The target is a DUF302 domain-containing protein from Pseudomonadota, possibly just one domain of it, with this sequence: MEKPTHRSSMVSIEHVTIPSHHSFEIVKAKLESLLPRIDDGIFTLLRYGETVRALKELESLPTLSIFGFRDHGALLGIAGLRRRAIQYDIGNPLTAAKMSRHHLSTALYAPIRVLLREAENGMAAFEYDRPASTFGQFGDNQVDPVARQLDQDLQAALDAAAS

The binder is a 75-residue minibinder that starts as: SLRELRIEILEAEKAALVRVVVDLFDRRDRLKAANAERGNKDEDLARQYRETEAQIQATYRQIQKIERQLKKLRA

Predicted starting complex, target first:
Amino acid sequence: MEKPTHRSSMVSIEHVTIPSHHSFEIVKAKLESLLPRIDDGIFTLLRYGETVRALKELESLPTLSIFGFRDHGALLGIAGLRRRAIQYDIGNPLTAAKMSRHHLSTALYAPIRVLLREAENGMAAFEYDRPASTFGQFGDNQVDPVARQLDQDLQAALDAAAS
Amino acid sequence: SLRELRIEILEAEKAALVRVVVDLFDRRDRLKAANAERGNKDEDLARQYRETEAQIQATYRQIQKIERQLKKLRA
Repeated sequence: MEKPTHRSSMVSIEHVTIPSHHSFEIVKAKLESLLPRIDDGIFTLLRYGETVRALKELESLPTLSIFGFRDHGALLGIAGLRRRAIQYDIGNPLTAAKMSRHHLSTALYAPIRVLLREAENGMAAFEYDRPASTFGQFGDNQVDPVARQLDQDLQAALDAAAS
Repeated sequence: SLRELRIEILEAEKAALVRVVVDLFDRRDRLKAANAERGNKDEDLARQYRETEAQIQATYRQIQKIERQLKKLRA
């Protein structure tokens, strides 16, 4: 009889909620105007060895971009709920690489998942796990400063979208 | 093979240069931010910024040379 060989550990993560006095649609529009959608062509350039072209595109990216999203509100309709919820993937590929080159497990948390959801009162809120906390679990001195800057940049963008 | 070994050496050299460029991006950003905190009046920081920008461009040229060599080897 074989015993399990996997390992597990408990990690403490800070969960953040940023409430808004504005509706879901207003906050969604603000967020999407502040953070452009990333062009997947950058990763294609890297795959095909067009590295300088990719680097030039990467250096021109804004601090944060949207990598993708999933519409959980549509799924909730199947469960009989009528609340809007979108899960975004937000980040920057250079920032992610600066962490993962020192500690590959940081890739589990990049890009950052951010929920925009509707409350019962019709107002919006953002929810996410704080990057300084998730990336900080590894205790890596070369990761932590990058994660703290990313945390500040993300919170500033979400605050702006929520205001 | 000798061709495969040459490719491996060039890929390793390219990877090292890419790391240098990414670090230079950070240095350039920090120099810009530091000078901005001083009202963009610090001429030593401005000089270091220009030197860092020149290093980025020189490193790009080195990477492009390797990319051309790799394309010839893989053709």

The site on the target is mostly helical. One part runs from loop residues G49 and E50 into T51, V52, L55, K56 and E59; the other comprises L94, A97, K98, R101 and H102. Two binder helices face it. All structures and outcomes here are computed, and none is measured.

What does V22->I do in the binder's first helix, where valine rests against target K98?

It ranks worse than the starting design, so valine stays. Isoleucine only grazes target R101. Its shape may fit this spot poorly, even though binder D29 gains a salt bridge to target K98 and binder I63 now meets target T51.

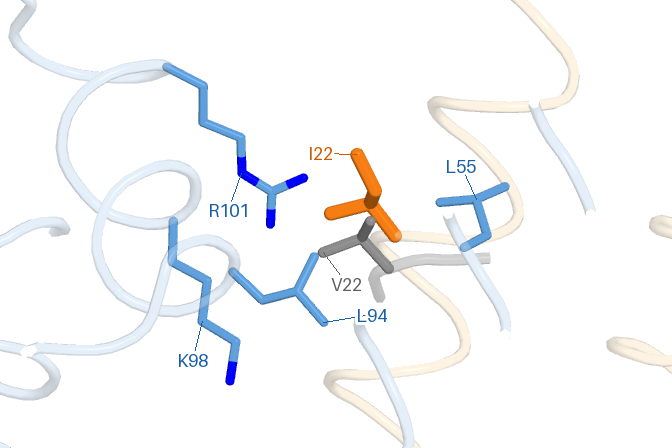
V22->I is shown with the old side chain in gray, the new one in orange, and target L55, L94, K98 and R101 in blue. Here and below, any dashes link polar atoms that lie close in one sampled model; the text follows the consensus of the predictions, so the two can differ.

What about S1->G, in a loop with no steady hold on the target?

The ranking is about the same, and serine is retained. Glycine makes no lasting contact either, which probably explains the indifference.

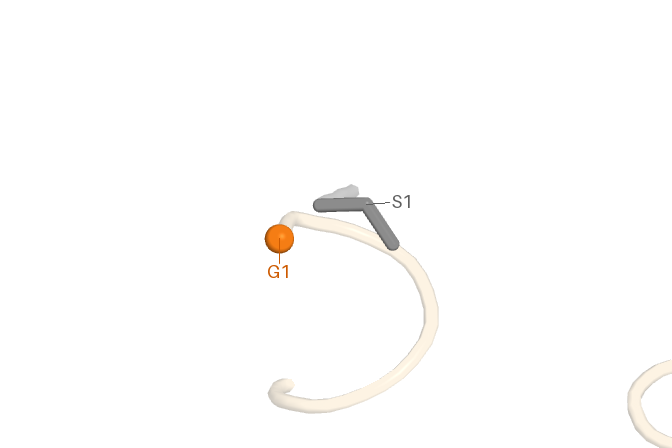
S1->G is shown with no target residue close enough to draw.

Binder E67, in the second helix, packs against target T51 and hydrogen-bonds to it and to the backbone of T51 and V52. How does E67->Q fare?

Predicted affinity is far lower, and the substitution is dropped. The binder can no longer be placed with confidence. Backbone NH groups at the start of a helix favor a negatively charged partner, so a neutral amide may be a poor stand-in.

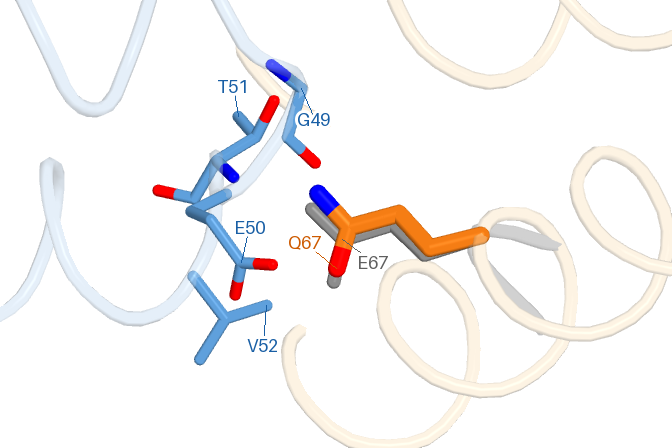
E67->Q is laid onto the earlier design's pose beside target G49, E50, T51 and V52.

What follows from K14->Y, which replaces a first-helix lysine hydrogen-bonded to target T51?

The design ranks far worse, so lysine remains. No reliable arrangement of the complex emerges. A rigid ring may be unable to reach the threonine as flexible lysine does.

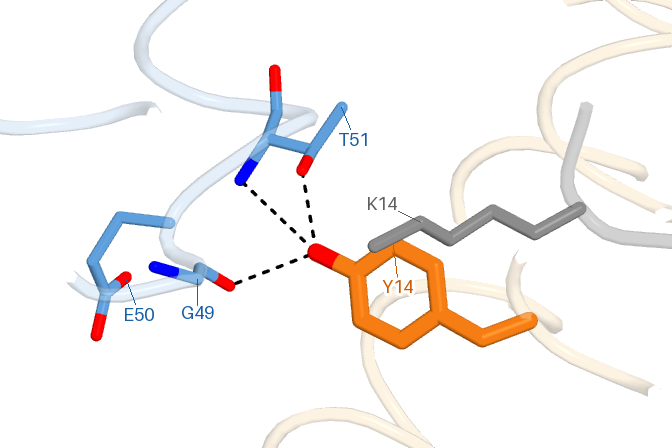
K14->Y is shown near target G49, E50 and T51.

Binder D26, in the first helix, lies against target K98 and forms a salt bridge with it. Does D26->E matter?

The predicted effect is about neutral, and it is not kept. Glutamate pairs with target R101 and hydrogen-bonds to H102, while binder D29 takes over target K98. Among other shifts, binder E67 loses some contact with target T51, so gains and losses may cancel.

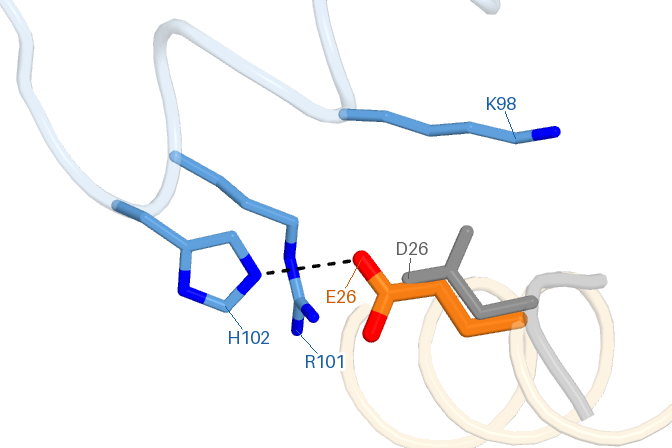
D26->E is shown with target K98, R101 and H102, the old binder laid onto the new pose.

How does I63->F turn out, where a second-helix isoleucine sits against target V52?

The modelled interaction gets much weaker, and isoleucine stays. The variant's placement is uncertain; plausibly the ring is too bulky for the space beside that valine.

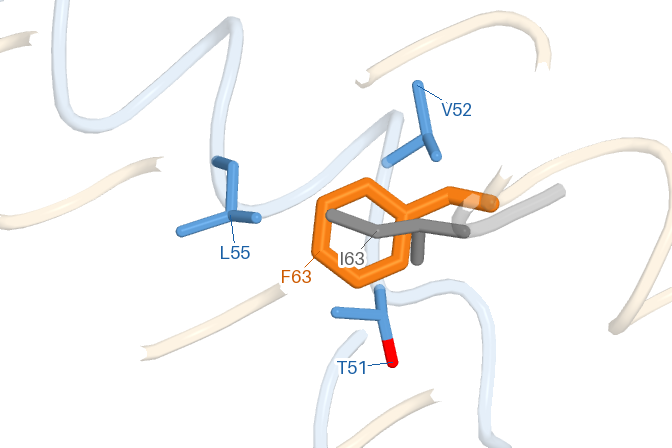
I63->F is shown with target T51, V52 and L55.

Binder Y60, also in the second helix, covers target V52, L55 and K56 and hydrogen-bonds to E59. What comes of Y60->N?

The predicted effect is strongly negative, so tyrosine is retained. No dependable pose is found. Asparagine is probably too small and polar to replace a ring that covers nonpolar surface while presenting a hydroxyl.

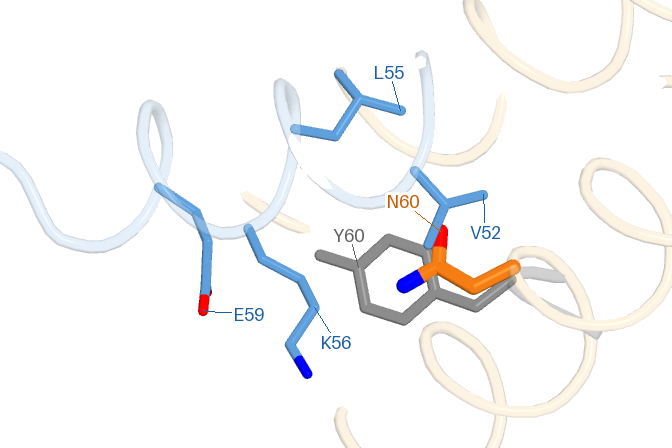
Y60->N is shown with target V52, L55, K56 and E59.

What happens with I9->R, at a first-helix position that has no steady target contact?

It ranks better and becomes the best design so far. Arginine makes no steady contact either, so the contacts do not explain the gain. A charged side chain may simply suit this part of the helix.

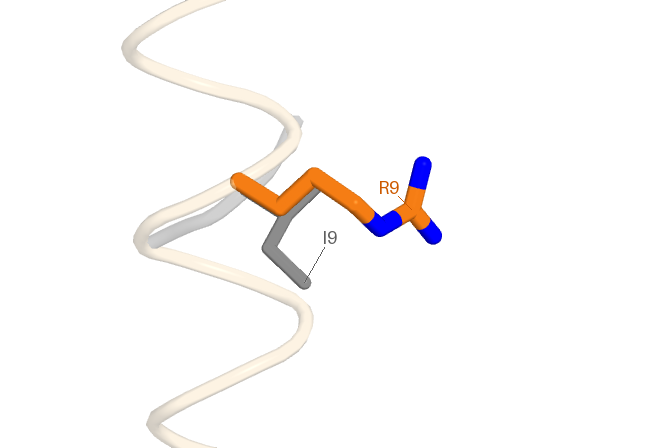
I9->R is shown with no target residue within drawing range.

With R9 carried forward, what does R28->N do to a first-helix arginine that forms a salt bridge with target E59?

Predicted affinity is much lower, and the substitution is discarded. The complex has no trustworthy geometry, possibly because short, neutral asparagine cannot supply the charge pair.

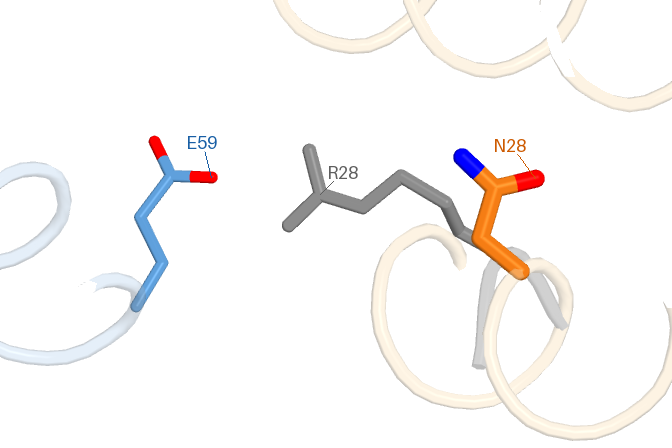
R28->N is laid onto the earlier design's pose near target E59.

What is the effect of Q64->E, where a second-helix glutamine touches target V52?

The ranking hardly moves, so the best design so far keeps glutamine. The similarly shaped glutamate touches the same valine, and its charge finds no steady partner in this model. Elsewhere, binder R19 loses contact with target R101.

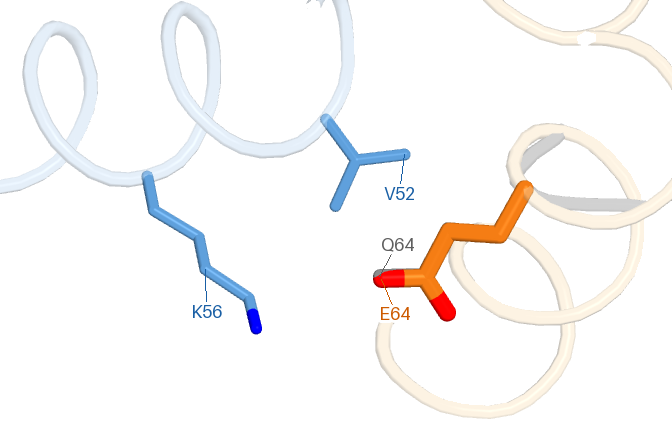
Q64->E is shown beside target V52 and K56.

Returning to the binder arginine paired with target E59, how does R28->Y do?

It ranks far worse and is set aside. Again the binder has no convincing placement. Since neither a small nor a large neutral residue serves, the long, positively charged side chain is probably what counts.

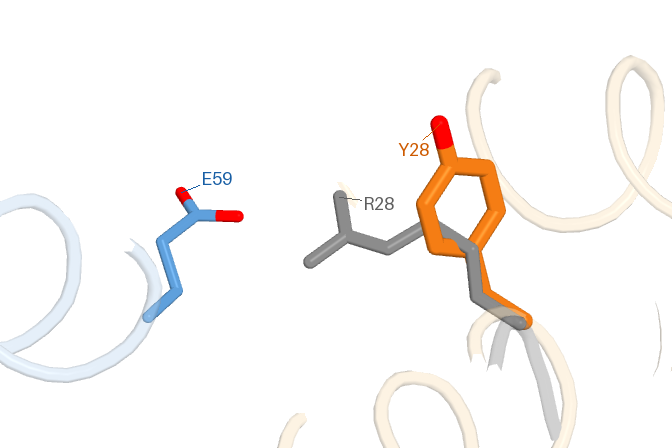
R28->Y is overlaid on the earlier design's pose with target E59.

Binder K71, in the second helix, forms a salt bridge with target E50. What does K71->R change?

Predicted affinity is essentially unchanged, and lysine stays. Arginine makes the same bridge, suggesting that either positive residue will do.

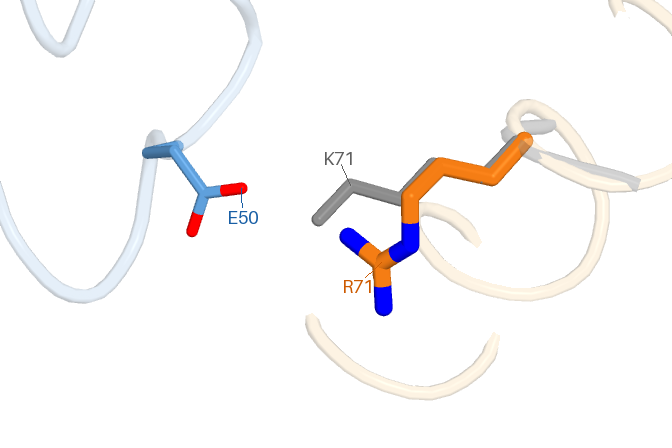
K71->R is shown next to target E50.

And E51->G, at a position in the binder's second helix that does not steadily touch the target?

The design ranks about the same, and glutamate is retained. Glycine has no regular partner either, and its tendency to loosen helices seems to cost little here.

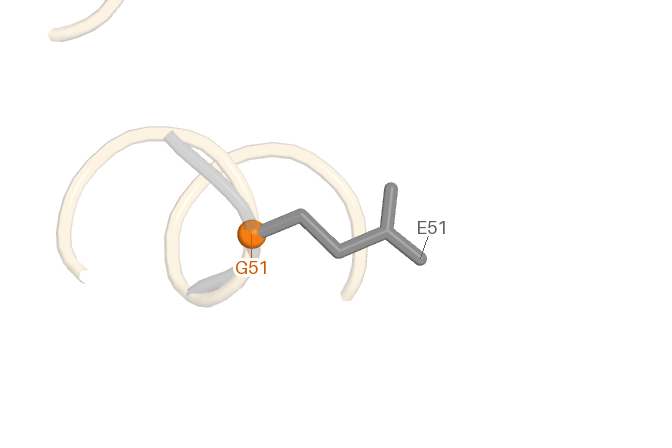
E51->G is shown with no target residue near enough to include.

How does V22->F fare, replacing the first-helix valine that leans on target K98?

The modelled interaction gets stronger, making this the best design so far. Phenylalanine nestles against target L55, L94, A97 and R101. Its flat ring apparently spans both parts of the site in a way that branched valine and isoleucine cannot.

Other contacts adjust: binder K14 hydrogen-bonds to the backbone of target G49, binder F25 reaches target K98, and binder D26 pairs with target R101. Binder V18 leaves target L55, and binder R19 no longer sits by the like-charged target R101, which may also help.

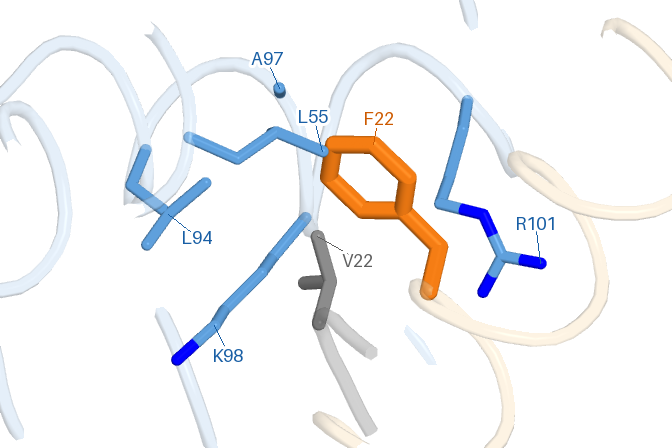
V22->F is shown among target L55, L94, A97, K98 and R101.

With R9 and F22 in place, what results from F25->G, where a first-helix ring lies against target E59, L94 and K98?

The predicted effect is large and negative, so phenylalanine remains. Glycine holds no steady contact, binder F22 loses target L55 and L94, and binder Y60 loses its hydrogen bond to target E59. The F25 ring thus seems to support its neighbors as well as covering the target itself.

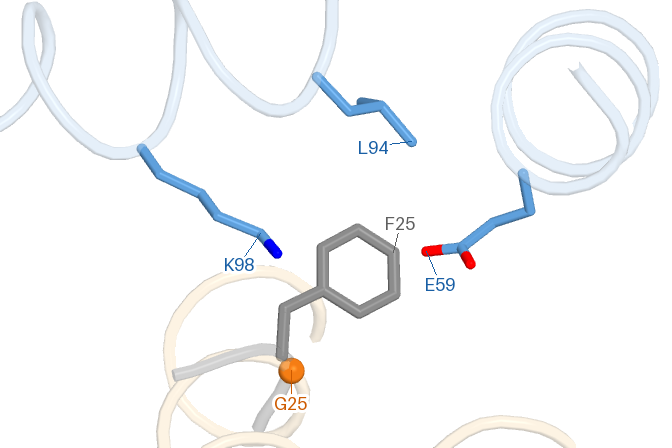
F25->G is shown with target E59, L94 and K98.

What does Q64->E do in the design carrying F22, where the glutamine still touches target V52?

Predicted affinity is higher, and the substitution is kept. Glutamate retains the valine contact and adds a salt bridge to target K56, the likely source of the gain, although binder E67 stops packing against target T51. Binder E67 also no longer has the like charge of target E50 close by. This step differs from the earlier Q64->E only by F22, which may seat the binder so that the bridge can form.

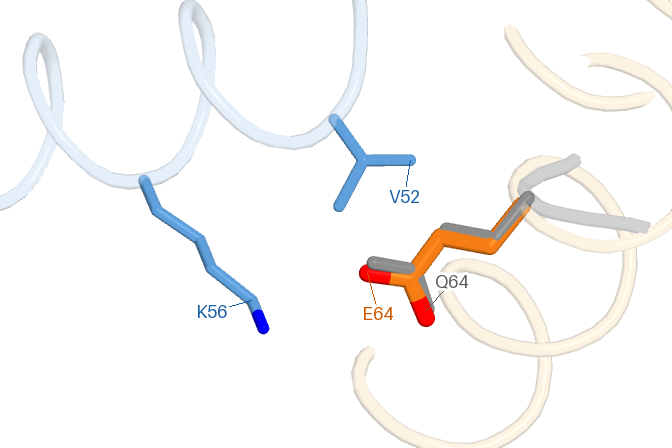
Q64->E is shown with target V52 and K56.

The best design overall carries I9->R/V22->F/Q64->E, ranks far better than the start and has a confidently predicted interface. Its sequence is: SLRELRIERLEAEKAALVRVVFDLFDRRDRLKAANAERGNKDEDLARQYRETEAQIQATYRQIEKIERQLKKLRA

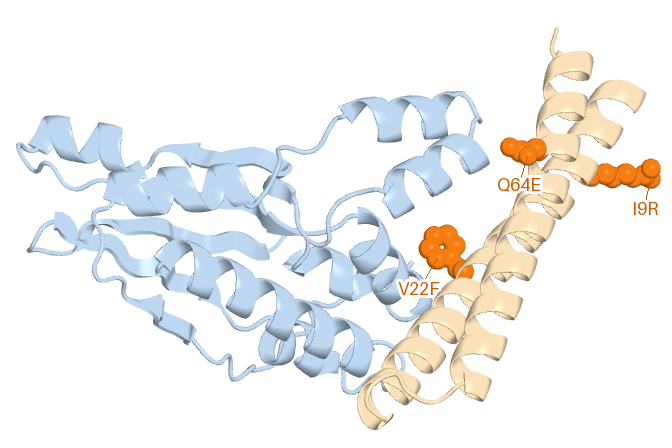
The whole final complex is shown with the target in pale blue, the binder in pale orange and the side chains from I9->R/V22->F/Q64->E as orange spheres.

What, then, does this target want from a binder?

The predictions favor an aromatic center: binder F22 and F25 around target L94, and binder Y60 across target V52, L55 and K56, with the smaller, aliphatic binder I63 alongside. Around it they favor matched polar partners: binder R28 with target E59, binder K14 with target G49 and T51, and acidic binder E67 at the backbone of target T51 and V52. Binder D23, D26 and D29 complement the positive target K98 and R101, and binder E64 pairs with target K56 once F22 is present. Away from the interface, binder R9 is favored for reasons that remain unclear.

The models tolerate glutamate at binder position 26 and arginine at 71. They disfavor isoleucine at 22, and argue strongly against removing the rings at 25 or 60, neutralizing the charges at 28 or 67, or placing tyrosine at 14 or phenylalanine at 63.